# Reading a minibinder's interface with a DUF1579 protein

The starting design is an 81-residue helical minibinder. It lays its third helix across the strands of its target, a DUF1579 domain-containing protein from Rhodospirillales.

Target sequence: MCRIIYRLVVALVLAGTTVTAHKAAHADESQSFLTQEERRNLLVGTWFGETPPTDGGRIQWVVHWKKDGTYSIQFRIYAPDGRTRAHMETGIWGVSGPVYFSATQGWRQGDQMVGTDTAKARFYDAYEILTLKPKLFEYRHYVTGTSYRVRKVRNGFTFPK

Starting binder: MDENELFTAKEIFEMIEEEFGDFYPKKKLKVAFLAFFKEKGKNKLTLKEVEELVQEMLHFLVKHPPYSPEELAEIFKRQFR

Predicted starting complex, target first:
């Protein structure tokens, strides 16, 4: 059985028992001093996220946020026995105040990129920015409440075997 | 396979279960499949339409990984109605 434990990992990190109030205030202050352009520039690059290890399957992803306002994201989905399946999407993204947002505009089908039906609302997503630092980005989907955590990696980063 | 060949819901879900059944629980796949199949508004789909449906399912499943089949069914009742 594959379980995605984003909530547990984010809760453990964000709810840190030692200096929770001080850490939360520090993170808010760091983020609040950045201009919109500065926040956007921090995100430009290659970032890696994954669900925590569990009894079975997991998901890993690499997102490339580009300066031109486009992104690509590659998912690797694991079966319990370690087999993997890829999924790849492209779209546009931006930052506005405390919000990171995206519109999914395409996905890979076979060897081709296929456009999404951008008239459909489900391809538009907005997230509250929880933490934004040069190497760490945490964000939470406004509708679902799912939290994500990614770390900045080299542009040549490849999925671990 | 003929580009004009049409596939029933049963045939399509069998394809989905064969390809993805080791990566996602069957109940989770079925809830997502039924929602996206119903949205197509047809009783049969071409292979190209099946491929699109599968990609829409994957997009949703990777965006909502923590939800159980029951939670997904509730989300679909509200978002696709």
């Amino acid at each position: 059985m594959c379980r995605i434990i984003y909530r547990l990992v984010v809760a453990l990190v964000l709810a840190g028992t030692t200096v929770t109030a001080h850490k939360a205030a520090h993170a808010d202050e760091s983020q609040s001093f950045l201009t919109q352009e500065e926040r956007r520039n921090l995100l430009v690059g290659t970032w890696f996220g994954e669900t925590p290890p569990t009894d079975g399957g997991r998901i890993q992803w690499v997102v490339h946020w580009k300066k031109d306002g486009t992104y690509s994201i590659q998912f690797r989905i694991y079966a319990p026995d370690g087999r993997t399946r890829a999924h790849m999407e492209t779209g546009i993204w931006g930052v506005s105040g405390p919000v990171y947002f995206s519109a999914t505009q395409g996905w890979r089908q076979g060897d081709q990129m296929v456009g999404t039906d951008t008239a459909k609302a489900r391809f538009y997503d907005a997230y509250e920015i929880l933490t934004l630092k040069p190497k760490l980005f945490e964000y939470r989907h406004y509708v679902t409440g799912t939290s994500y955590r990614v770390r900045k990696v080299r542009n040549g980063f490849t999925f671990p075997k | 396979m003929d580009e004009n060949e049409l596939f029933t819901a049963k045939e399509i879900f069998e394809m989905i279960e064969e390809e993805f059944g080791d990566f996602y629980p069957k109940k989770k796949l079925k809830v997502a499949f039924l929602a996206f199949f119903k949205e197509k508004g047809k009783n049969k789909l071409t292979l190209k339409e099946v491929e699109e449906l599968v990609q829409e399912m994957l997009h949703f499943l990777v965006k909502h990984p923590p939800y159980s089949p029951e939670e997904l069914a509730e989300i679909f009742k509200r978002q696709f109605r």

No binding was measured; all structures and outcomes here are computed predictions.

Residues are the binder's unless marked as the target's. Helix 1 meets target I77, R83 and R85, helix 3 covers target F75, E89 and W107, and the following loop reaches target T144. Each variant is made from, and compared with, the baseline, the best design so far.

## 1. E19N+E56K+P65L+Y67L

Would E19N+E56K+P65L+Y67L hurt the binder's grip?

Prediction: Yes, badly. No reliable pose emerges. E19 and E56 normally pair with target R85, K120 and R122, while P65 and Y67 touch target I59 and T144. Reversing the charge at 56 may cause repulsion, but no swap is isolated.

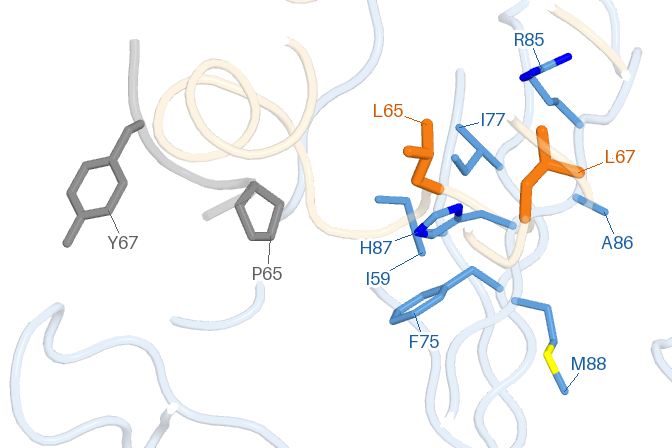
P65L+Y67L on the earlier pose near target I59, F75 and H87, with old side chains gray, new ones orange and target residues blue. Throughout, dashed lines are the polar contacts of just the one model drawn; the text follows the consensus of the predictions, so the two can differ.

## 2. F80D

Is F80D likely to gain or lose affinity?

Prediction: Neither; affinity probably holds, and the baseline stays. F80 rests against target R122, whereas aspartate finds no lasting partner, suggesting that this contact is dispensable.

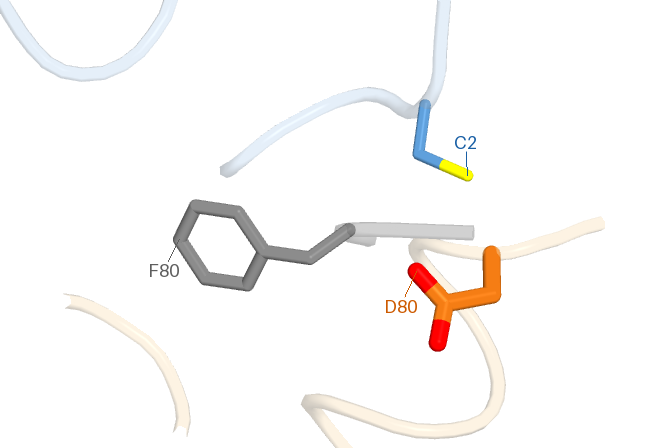
F80D near target C2, with the old binder on the new pose.

## 3. Q79L

Can you tell whether Q79L improves affinity?

Prediction: Yes, affinity improves. In helix 4, glutamine only grazes target V143, while leucine settles against it, plausibly a better nonpolar match. Q79L joins the baseline.

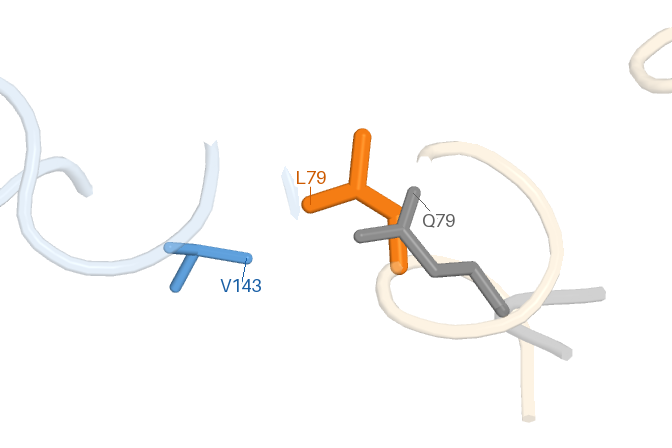
Q79L beside target V143.

## 4. P65I

Does P65I represent an improvement in binding?

Prediction: No, a regression. The loop proline lies against target T51 and I59. With isoleucine the binder sits differently, making a backbone hydrogen bond to target R85. Proline's rigidity may help shape the loop.

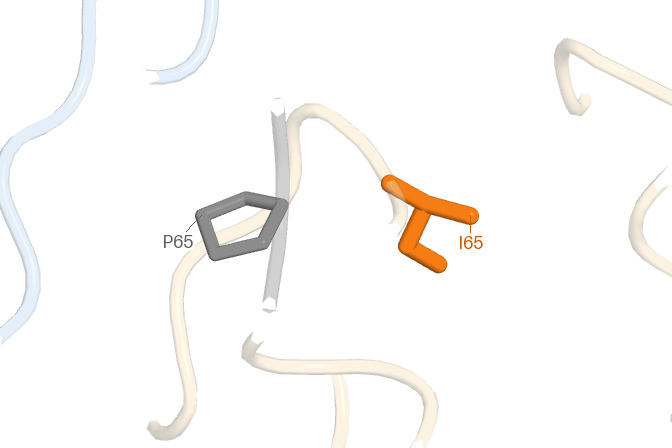
P65I, with the old binder on the new pose.

## 5. K63R

Would K63R count as affinity-maturing?

Prediction: Yes, it matures affinity and is carried forward. This helix 3 position trades bonds with target D125 and Y127 for a salt bridge to target E89, a hydrogen bond to target Y71 and packing against target F75. Its backbone bond to target Y148 remains. Arginine's broad, flat charged group may fit this site better.

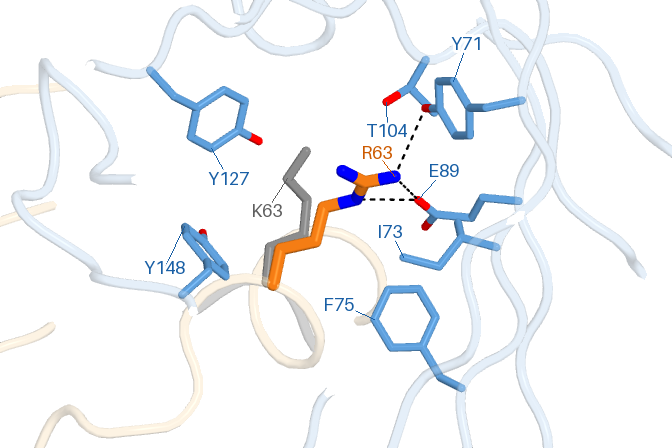
K63R among target Y71, F75, E89 and Y148.

## 6. D22A+F23Y+H64N+Y67K

Would D22A+F23Y+H64N+Y67K loosen the binder's hold?

Prediction: Yes, greatly. The pose shifts, position 22 loses its salt bridge to target R83, and the ring at 23 leaves target I77. Positions 64 and 67 give up hydrogen bonds to target T144 and T146. Blame cannot be assigned to one swap.

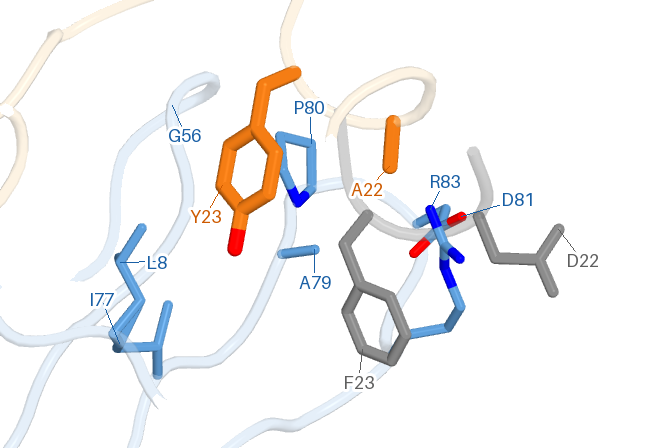
D22A+F23Y near target A79, P80 and R83, with the old binder on the new pose.

## 7. Q55N+E56N+H64N

Should Q55N+E56N+H64N gain or lose affinity?

Prediction: A likely gain, and all three swaps enter the baseline. N55 adds contact with target H87 and a hydrogen bond to the backbone of target R108. N56 replaces salt bridges with a hydrogen bond to target R122, and N64 keeps only its bond to target T146. Short amides may suit this surface, though the credit belongs to the set.

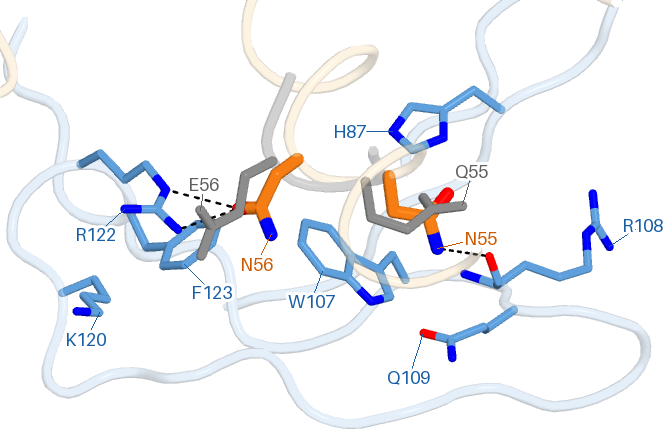
Q55N+E56N near target H87, W107, R108 and R122.

## 8. F23H+K28Y+E39K+L79A

Is F23H+K28Y+E39K+L79A an improvement in binding?

Prediction: No, a large regression. H23 touches less of the target, K39 forfeits the salt bridge to target R122, and A79 no longer reaches target V143 or T144. Position 28 has little contact to lose. Reduced packing and charge pairing may both contribute.

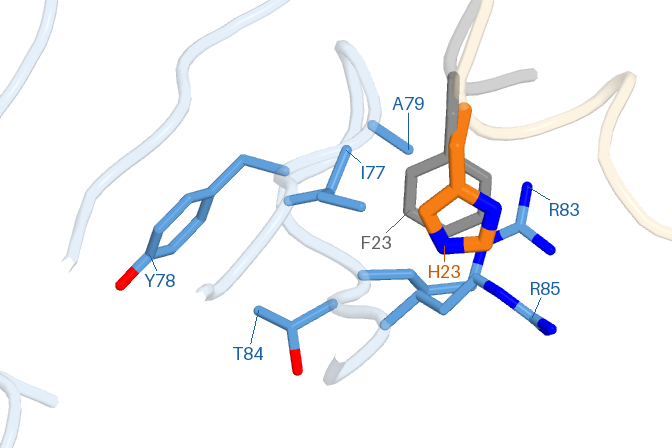
F23H beside target I77, A79 and R85.

## 9. D22N+E52Q+N55D+R63K

Does D22N+E52Q+N55D+R63K make for better binding?

Prediction: No, it is far weaker. The pose shifts, neutral N22 loses the salt bridge to target R83, and D55 bonds to target W107 and Q109 instead of the target's R108 backbone. Q52 remains peripheral. K63 still pairs with target E89, though it undoes an earlier favorable swap.

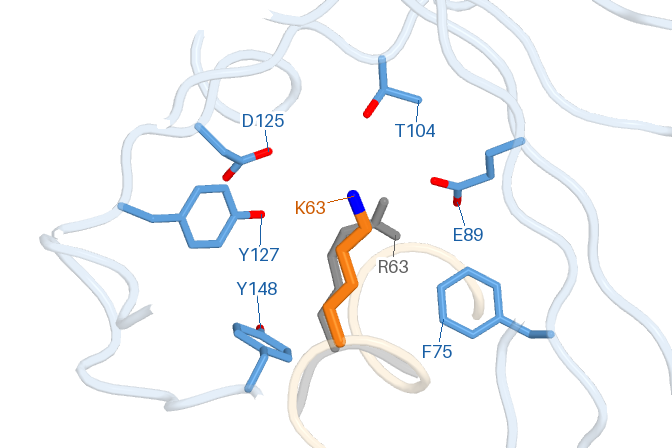
R63K near target F75, E89 and Y148.

## 10. D22A

Would D22A alone be an affinity-maturing change?

Prediction: No, it erodes affinity. Aspartate lies against target R83 and forms a salt bridge, while alanine merely brushes it. This single swap supports a role for the charge pair.

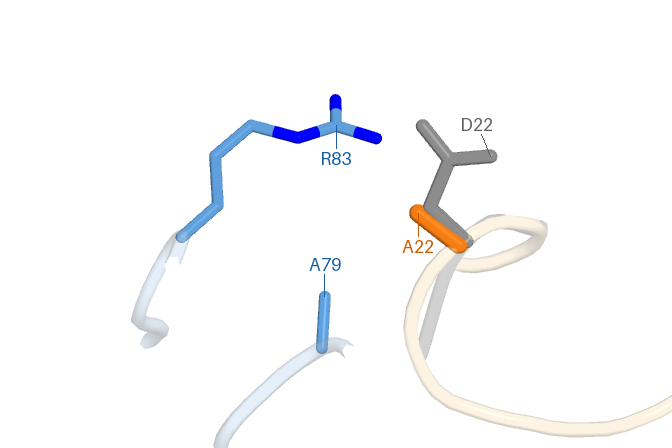
D22A beside target A79 and R83.

## 11. F20E+E51H+E52Y+V62K

Would F20E+E51H+E52Y+V62K hurt the grip on the target?

Prediction: Yes, severely, and the binder cannot be placed with confidence. In the baseline, F20 meets target R85, E51 and E52 lie near target Q109, and V62 covers target F75 and I77. Putting charges at the two nonpolar positions is a plausible cause.

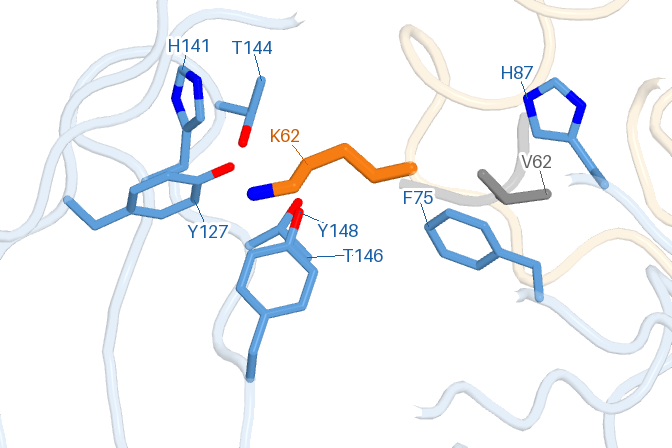
V62K on the earlier pose, near target F75, H87 and Y148.

## 12. Y24L

Is Y24L likely to raise or lower affinity?

Prediction: Likely to lower it sharply. Tyrosine reaches from its loop to target I77, but leucine makes no stable contact. The binder shifts, and D22 and F23 lose their packing against target R83. The ring may brace this whole patch.

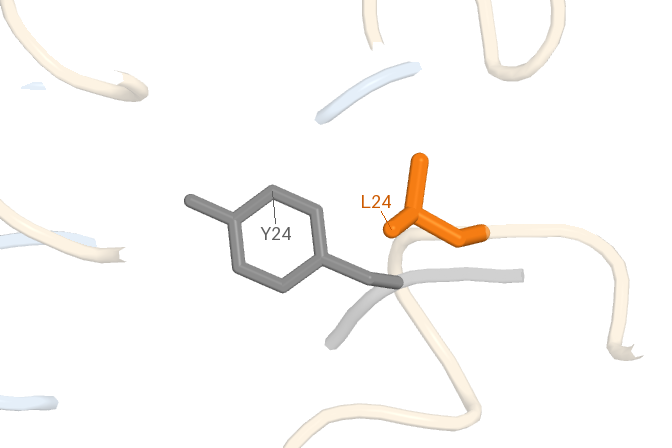
Y24L, with the old binder on the new pose.

## 13. Y24F+P66E+S68T+F80S

Can you say whether Y24F+P66E+S68T+F80S improves affinity?

Prediction: Yes, affinity improves, making this the baseline. F24 keeps a ring against target I77. E66 gains contact with target P52 but approaches the like-charged target D55. T68 stays off the interface, and S80 lets go of target R122. These contacts do not clearly explain the gain.

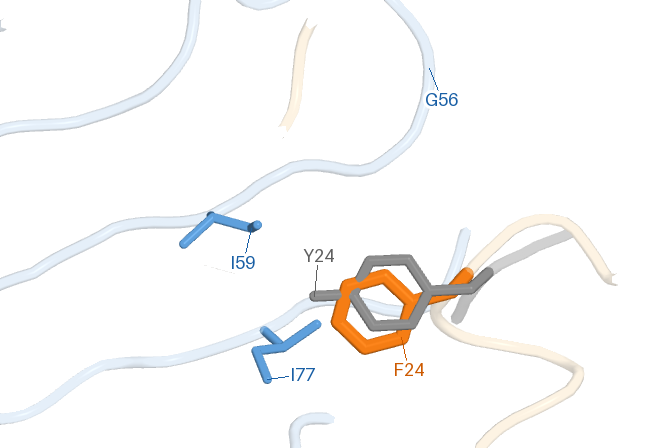
Y24F near target G56, I59 and I77.

## 14. H59K

Does H59K represent a step forward in binding?

Prediction: No, a large step back, with no dependable pose. Histidine hydrogen-bonds to target E89 and nestles against target T104 and F123. Lysine could complement that glutamate's charge, but probably cannot reproduce the compact ring's fit.

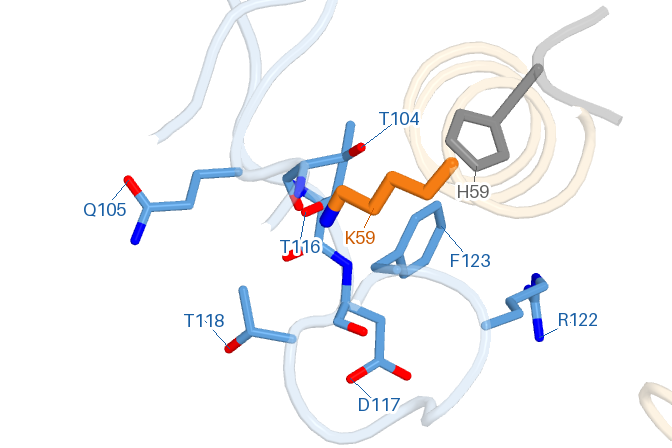
H59K on the earlier pose, near target T104, R122 and F123.

## 15. L61F

Would L61F mature the binder's affinity?

Prediction: No, affinity falls. Both side chains only skim target I59, and neighboring V62 loses its contact with that residue. The bulkier ring may disturb how helix 3 sits.

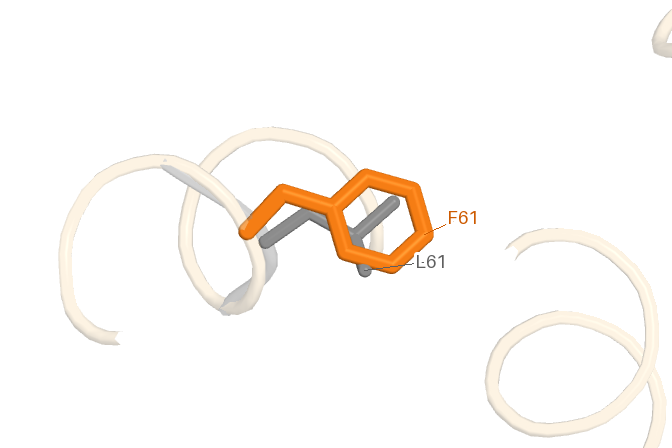
Close-up of L61F.

## 16. F23Y

Would F23Y alone weaken the binder's grip?

Prediction: Yes, greatly. Phenylalanine lies across target I77 to A79 and R83 to R85, whereas tyrosine just grazes the first stretch. The pose shifts and F24 leaves target I77. There may be no room for the added hydroxyl.

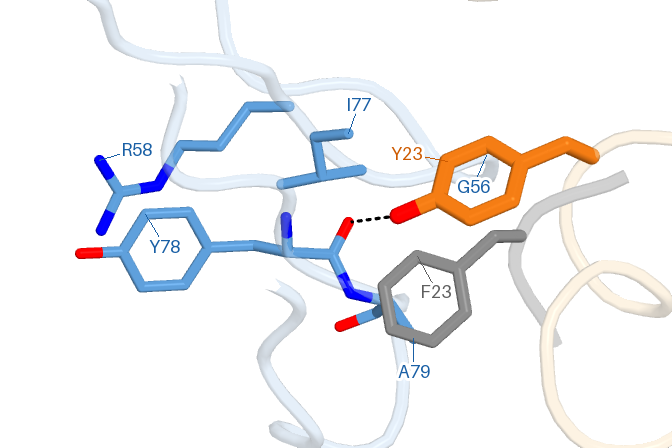
F23Y near target I77, Y78 and A79, with the old binder on the new pose.

## 17. N55T

Would you expect N55T to gain or lose affinity?

Prediction: A large loss is likely. Threonine still touches target W107 but misses target H87 and the target's R108 backbone, and the pose shifts. Its shorter, branched side chain probably lacks the amide's reach.

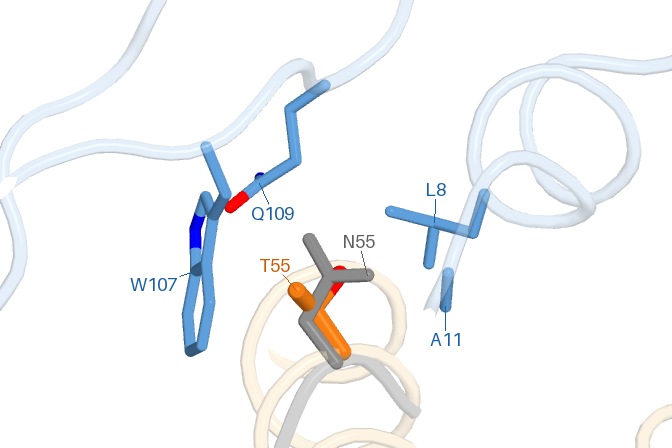
N55T near target W107 and Q109, with the old binder on the new pose.

## What this target wants

The best design is variant 13, predicted to bind far better than the start. It carries Y24F+Q55N+E56N+K63R+H64N+P66E+S68T+Q79L+F80S.

Final binder: MDENELFTAKEIFEMIEEEFGDFFPKKKLKVAFLAFFKEKGKNKLTLKEVEELVNNMLHFLVRNPEYTPEELAEIFKRLSR

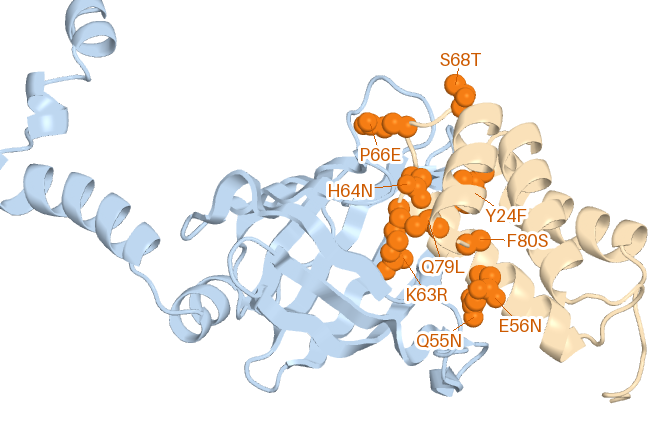
The final complex, with the target pale blue, the binder pale orange and changed side chains as orange spheres.

Around helix 1, the predictions favor an acid at 22 facing target R83, phenylalanine at 23, and an aromatic ring at 24 against target I77. Along helix 3, they favor asparagine at 55 for the target's R108 backbone, with histidine at 59 and arginine at 63 engaging target E89. Beyond it, they favor proline at 65 and leucine at 79, the latter against target V143. A nonpolar V62 and loop hydrogen bonds to target T144 and T146 also look useful, though that evidence comes from combined swaps. Position 80 appears tolerant.

The predictions argue against removing the charge at 22, putting lysine at 59 or adding a ring at 61. They also disfavor the seemingly mild F23Y, Y24L and N55T, each of which shifts the modelled pose.